# Side-chain changes in an antibody Fv modelled against a Thermus HicA toxin

The surface covered by the binder consisted of β-strands, their adjoining loops and the edge of a helix, and mixed charged side chains with small hydrophobic patches. It belonged to an addiction module toxin of the HicA family from Thermus.

Target sequence: MGRLKRLSGRELRRLLRRHGFAPIKGRGKGSHEVWRNPQGMEVVIAVHDKDIVPIGTLKGILRQAGIPEEEVRQ

Starting Fv: VH: EVQLVQSGAEVKKPGESLKISCKGSGYTFTSYAIGWVRQMPGKGLEWMGIIFLKFSKTRYSPSFQGQVTISADKSISTAYLQWSSLKASDTAMYYCARLDVVPDFTPAFAYWGQGTLVTVSS VL: QSVLTQPPSVSGAPGQRVTISCTGSSSISEFYDDVHWYQQLPGTAPKLLIYGDNKRPSGVPDRFSGSKSGTSASLAITGLQSEDEADYYCQSLDIILYSRVFGGGTKLTVL

Predicted structure:
């Protein structure tokens, strides 16, 4: 079990897009964005492109998105 | 054509386990998520959780996390809601519903099962 | 506790217009995701009535309409009929708890 790679907000968004998620216009609160895939799974993110996603936040997002942690191991 | 058929009513005692079912027909079962909703006698609808069948991923409402198990058997197009130890407060009607993602990625529950009444009493 | 507040009951005479409000609490005080409405006739399963704030599924009469503005969503029923007597629920996403949530429900009585 390798450690999770530190991802930027931009890298996180790219990962989400690879898994079929897209941001939903006009959805979210403040800096929060709602992303959704074609099956209706929702993921909420609140990180700017340049920021590094905290590891706990990344784990939560991966769980919400159904993305195995293996895809982001170092 | 699309149908969700739930298992029959249950009368149980506190402490007993229970697994109720929701069988989908008339569509490709694994293409849609199945959600579960509780309605206590005389009360409103409460969101319990959902299973996204393509990847067998579940999400629970915070109020139900750790209280129930949502699962499925894809080979028989059936979703399940399960308690390991029932309480009298679990007495309620339980609905399953299929999540449809309509145009503009607008997920809503378009198809509902008929409900399963669970009565838990001494 | 529901984060979506609906009046417990509303009433109207046949042919009249009624509205049912759905107001978000602090965690969804501005609706940042779609609001859906469900009708539950006595003794039956809920039925999707309005989705995506204001869209009607096939088979739902156009006398049912939905709207959303900031902190509040509304279901309007015009030309009220006796078969409209039911419980009505709004539903949306709580983006803080990342959980779907129903409003407390509104019992509509046709006088």

All structures and effects on binding were computed by structure prediction, and none was measured in a laboratory. Numbering runs sequentially along each chain, without an antibody scheme. Binder residues are marked heavy or light, and unmarked residues belong to the target. Each variant was compared with the incumbent, the best design up to that point.

## Light Y32→T and light R100→T

With light Y32→T and light R100→T, the Fv was predicted to bind worse. The tyrosine had contacted G28 and K29, and the arginine had formed a salt bridge with E42. The variant could not be placed reliably, leaving the cause uncertain, and the starting design remained the incumbent.

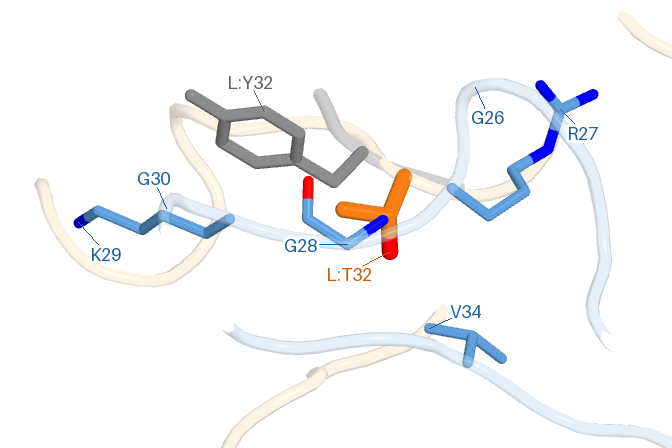
Light Y32→T superimposed on the incumbent's pose near G28 and K29, with the old side chain gray, the new orange and target residues blue. The close-ups each come from a single predicted structure, whose polar contacts are dashed; the text counts only contacts that most of the models share.

## Light I95→K and light Y98→F

Light I95→K and light Y98→F yielded predicted binding equivalent to the incumbent's. The lysine lay against V34 and V44, presumably through its aliphatic stem, where isoleucine had only grazed the target. Phenylalanine preserved the tyrosine's contacts with V44 and Q64, suggesting a dispensable hydroxyl. Neither change was retained.

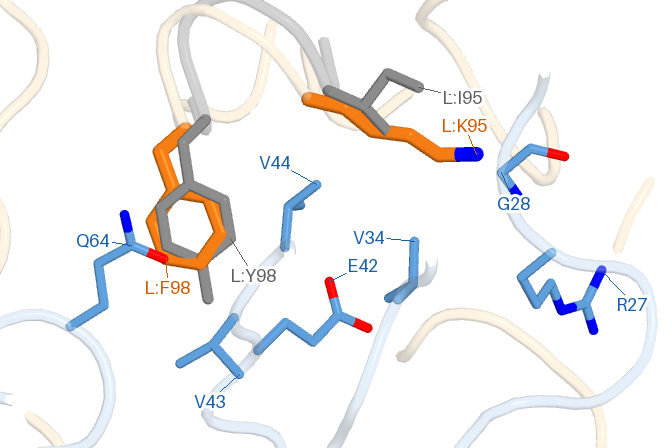
Light I95→K and light Y98→F beside V34, V44 and Q64.

## Heavy F52→I and light Y98→F

The heavy F52→I, light Y98→F variant was expected to bind less strongly and was dropped. Heavy F52 had covered Q39, G40 and M41, but no dependable pose emerged after the changes. Since light Y98→F had been tolerated before, losing the heavy-chain ring was the likelier cause.

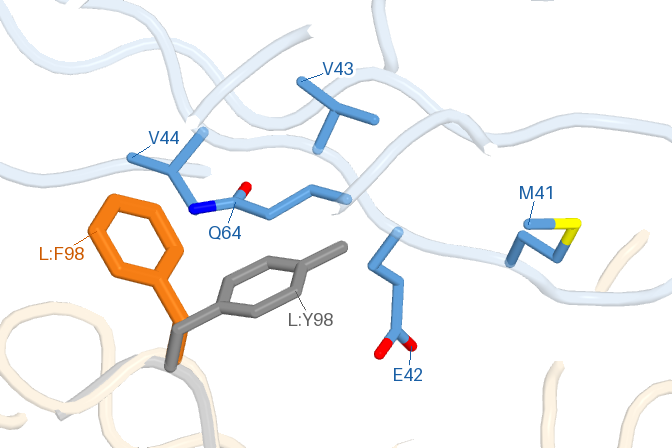
Light Y98→F overlaid on the incumbent's pose near V44 and Q64.

## Heavy K57→I and light L93→F

When heavy K57→I and light L93→F were made, predicted binding became far better. Isoleucine touched G66 as lysine had, but without a charge to desolvate. Phenylalanine rested on E42, which leucine had scarcely reached, and heavy V101 gained contact with P38. Either change could have been responsible, and both entered the new incumbent.

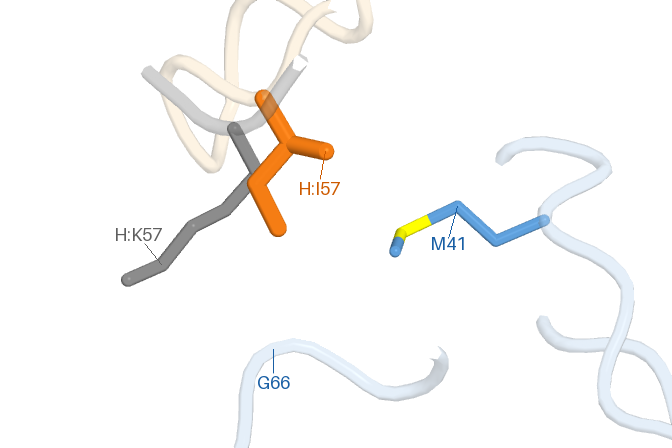
Heavy K57→I beside M41 and G66.

## Heavy P107→R and light I95→L

Heavy P107→R and light I95→L gave a far looser predicted binder, which was discarded. Proline had lain against R36 and G40, and isoleucine against V44. An arginine beside R36 might bring crowding and repulsion, although no trustworthy pose was available to confirm this.

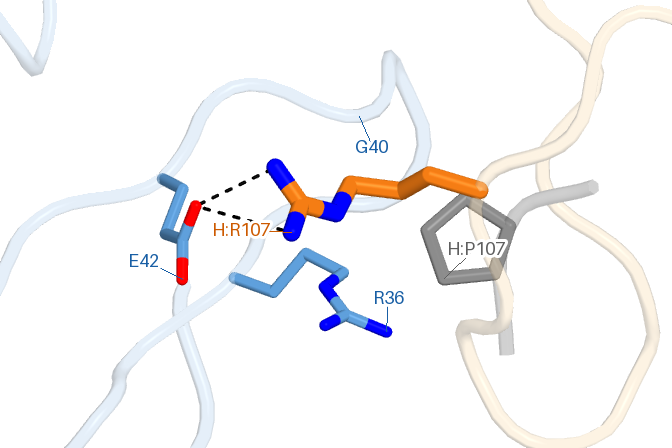
Heavy P107→R beside R36, G40 and E42.

## Light Y32→D and light F93→K

The light Y32→D, light F93→K variant was computed to bind less strongly. Aspartate gave up the tyrosine's packing against G28 and K29, while lysine replaced the ring's contact on E42 with a salt bridge. The pose shifted and heavy-chain contacts with P38 and G40 disappeared, losses the new bridge apparently did not repay. The incumbent stood.

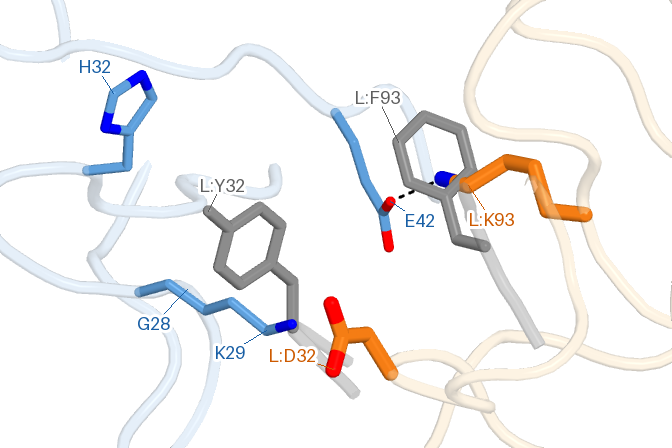
Light Y32→D and light F93→K beside G28, K29 and E42.

## Heavy F52→W and light E30→H

With heavy F52→W and light E30→H, the Fv was predicted to bind better. Tryptophan kept the contacts with G40 and M41, extended onto Q39 and hydrogen-bonded to its backbone, which a phenylalanine side chain cannot do. Histidine made no lasting contact where glutamate had brushed G28 and K29, so tryptophan seemed the likelier contributor. Both changes were carried forward.

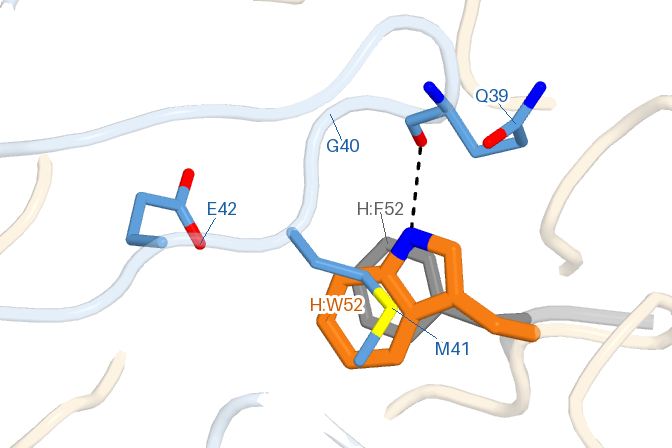
Heavy F52→W beside Q39, G40 and M41.

## Heavy R59→H and light Y98→S

Heavy R59→H and light Y98→S produced about the same modelled affinity and were not kept. Histidine retained the arginine's hydrogen bond to the Q64 backbone but lost its bonds to E42, and serine largely withdrew from V43, V44 and Q64. New contacts of light I95 with V34 and light I96 with H32 may have compensated.

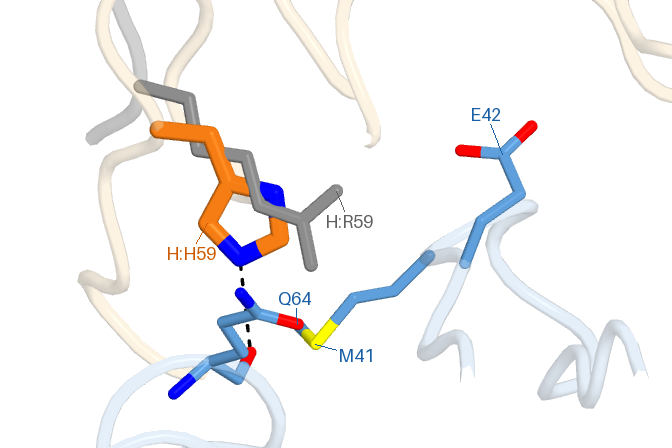
Heavy R59→H beside E42 and Q64.

## Heavy P107→K and light D34→W

The heavy P107→K, light D34→W variant was expected to bind more weakly and was set aside. Lysine kept the proline's contacts with R36 and G40. Tryptophan lay against I24 and R27, but the salt bridges from light D33 and light D34 to R27 vanished. A more positive binder surface plausibly suited these target arginines poorly.

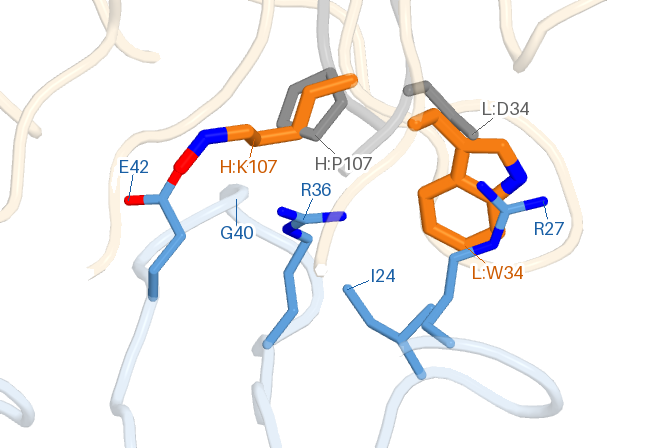
Heavy P107→K and light D34→W beside I24, R27 and R36.

## Heavy F55→L and light Y98→F

After heavy F55→L and light Y98→F, the Fv was predicted to bind equally well. Leucine surrendered most of the packing on Q39 and M41, while phenylalanine stayed against V44 and Q64 without the tyrosine's hydrogen bond. Light Y32 and light I95 gained contacts that perhaps offset these losses. The incumbent was unchanged.

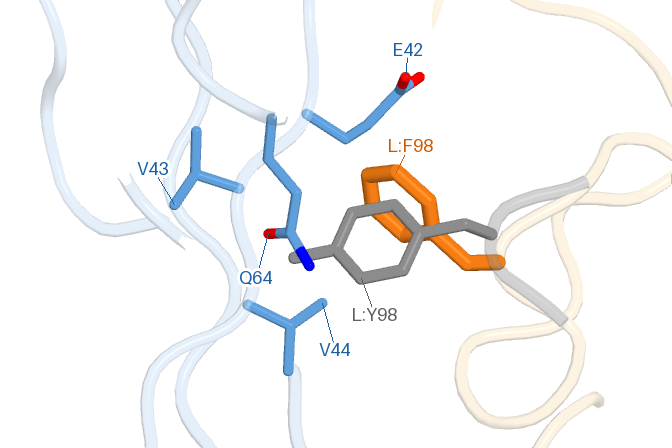
Light Y98→F beside E42, V44 and Q64.

## Light D34→G and light R100→Q

Light D34→G and light R100→Q yielded far looser computed binding and were rejected. The respective salt bridges with R27 and E42 gave way to marginal contacts, and light D33 also lost its bridge to R27. Charge pairing thus appeared important, though the two changes could not be separated.

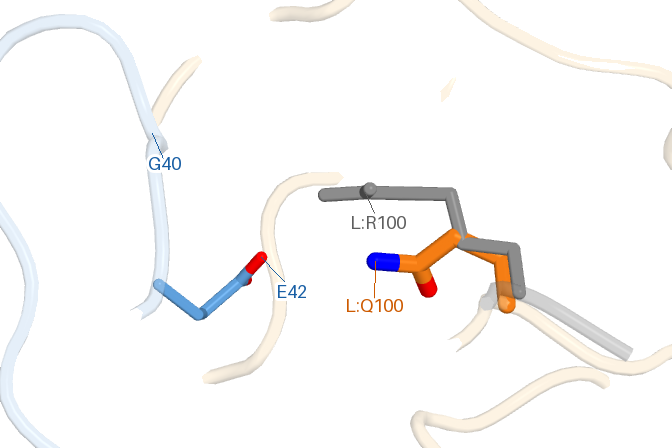
Light R100→Q beside G40 and E42.

## Heavy V101→R and light I95→W

The heavy V101→R, light I95→W variant was predicted to bind less strongly and was not retained. Valine had rested on Q39, whereas arginine only skimmed P38. Tryptophan added V34 and E42 to the isoleucine's contact with V44, so broader coverage there did not ensure improvement.

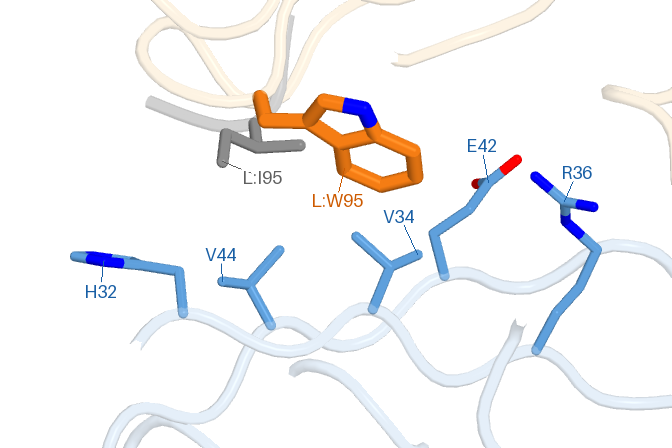
Light I95→W beside V34, E42 and V44.

## Light H30→Q and light Y32→Q

When light H30→Q and light Y32→Q were made, modelled binding stayed about level, and the incumbent remained. Light position 30 was peripheral with either residue. Light Q32 reproduced the tyrosine's packing on G28 and K29 and its hydrogen bond with G28, which joined two backbones and needed no ring.

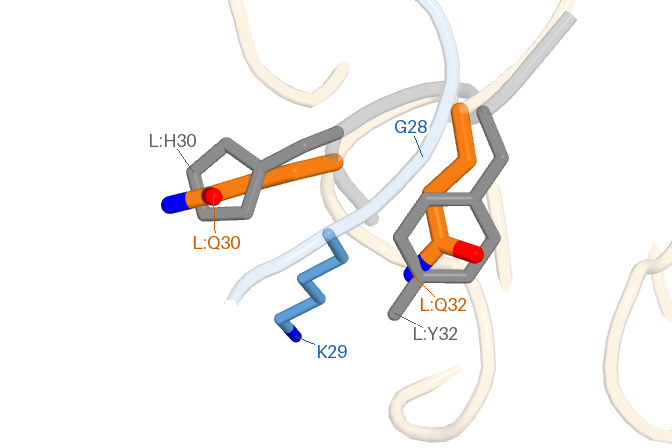
Light H30→Q and light Y32→Q beside G28 and K29.

## Heavy R59→N and heavy T106→E

Heavy R59→N and heavy T106→E gave a much looser predicted binder, which was discarded. Arginine had bonded to E42 and Q64, while threonine had hardly met R27 and R36. Asparagine may have been too short to reach, but without a reliable pose the glutamate could equally have been responsible.

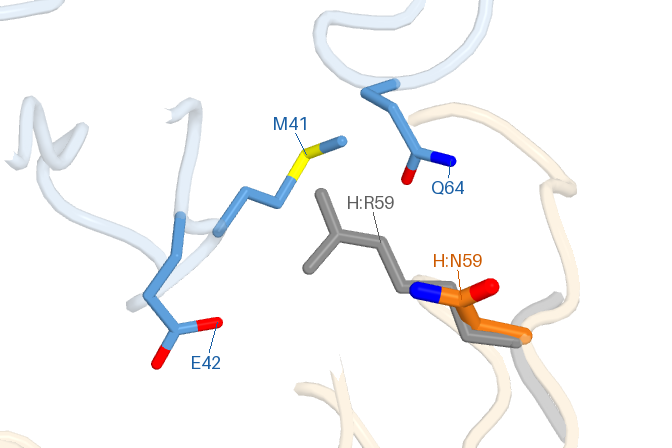
Heavy R59→N overlaid on the incumbent's pose near E42 and Q64.

## Heavy P107→A and light Y98→N

The heavy P107→A, light Y98→N variant was expected to bind more strongly and became the incumbent. Alanine kept the contact with R36 but not G40, and asparagine relinquished most of the tyrosine's contacts. The pose shifted, bringing heavy F105 onto A22 and R36 while heavy I57 left G66 and light Y32 left G28 and K29. The smaller side chains may have allowed the Fv to settle more favorably.

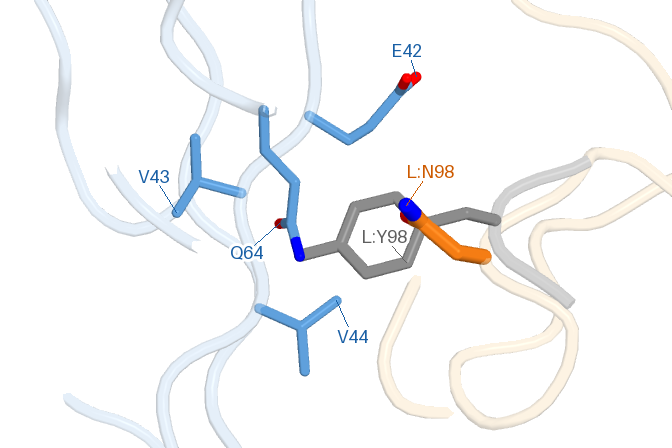
Light Y98→N beside V43, V44 and Q64.

## Heavy F55→I and light I95→N

With heavy F55→I and light I95→N, the Fv was predicted to bind far worse, and neither change was kept. Heavy I55 held M41 but lost Q39, and light N95 held V44 but lost H32. Reduced hydrophobic cover may have contributed, although these modest losses did not explain so large a decline.

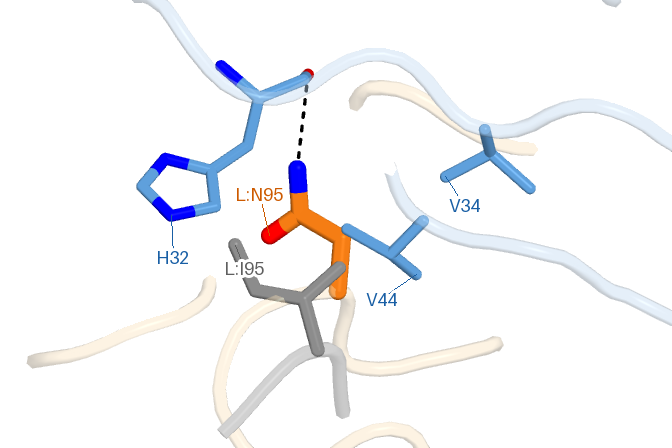
Light I95→N beside H32, V34 and V44.

## Heavy R59→K and light Y32→Q

Heavy R59→K and light Y32→Q yielded a predicted equal of the incumbent and were not adopted. Lysine preserved the arginine's bonds to E42 but lost Q64, which light N98 now hydrogen-bonded. Glutamine exchanged the tyrosine's packing on G30 and H32 for glancing contacts, again suggesting that this ring was dispensable.

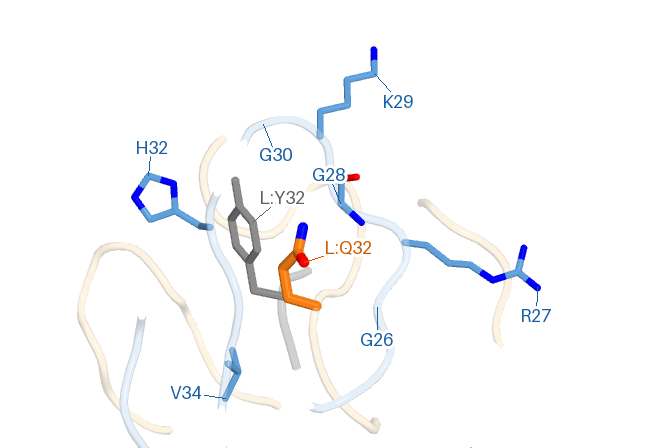
Light Y32→Q beside R27, G30 and H32.

## Heavy V101→L and light D33→S

The heavy V101→L, light D33→S variant was computed to bind far less strongly and was rejected. Leucine kept P38 but lost Q39, and serine gave up the aspartate's salt bridge with R36 and packing on I24. Heavy R59 also lost its bridge to E42. Light D34 paired with R36 instead, apparently without making up the deficit.

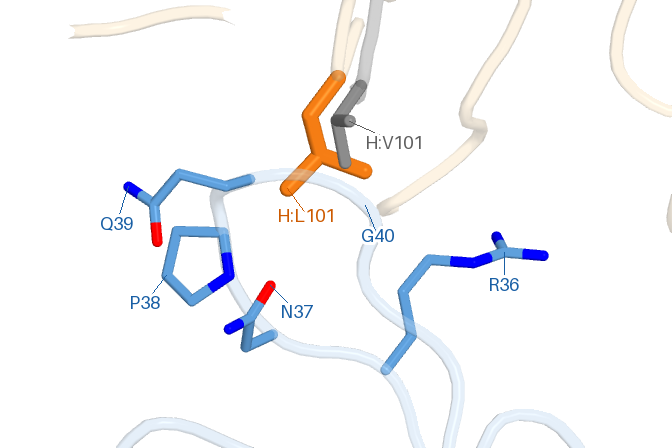
Heavy V101→L beside P38 and Q39.

## The best design and the target's preferences

The best design carried heavy F52→W, heavy K57→I, heavy P107→A, light E30→H, light L93→F and light Y98→N. It was predicted to bind far better than the start, through a confidently modelled interface.

Final Fv: VH: EVQLVQSGAEVKKPGESLKISCKGSGYTFTSYAIGWVRQMPGKGLEWMGIIWLKFSITRYSPSFQGQVTISADKSISTAYLQWSSLKASDTAMYYCARLDVVPDFTAAFAYWGQGTLVTVSS VL: QSVLTQPPSVSGAPGQRVTISCTGSSSISHFYDDVHWYQQLPGTAPKLLIYGDNKRPSGVPDRFSGSKSGTSASLAITGLQSEDEADYYCQSFDIILNSRVFGGGTKLTVL

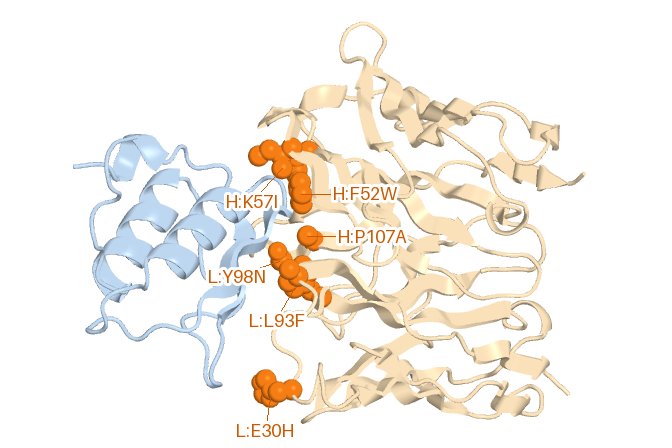
The final complex, with the target pale blue, the binder pale orange and side chains differing from the start as orange spheres.

Because changes came in pairs, preferences at single positions remained inferences. Over the target's P38–M41 turn, the predictions favored tryptophan at heavy 52, supported by hydrophobic heavy F55, heavy I57, heavy V101 and heavy F105. Around E42 they favored phenylalanine at light 93, arginine at light 100 and a hydrogen-bond donor at heavy 59, where arginine, lysine and histidine all served. R36 was best met by aspartate at light 33 and a small, neutral residue at heavy 107. Near V44, light 95 suited isoleucine and tolerated lysine, while light 98 accepted varied side chains.

The predictions disfavored variants that placed a positive charge at heavy 107, removed the charges at light 33, 34 or 100, replaced heavy V101 with a larger residue, or gave up the aromatic ring at heavy 52.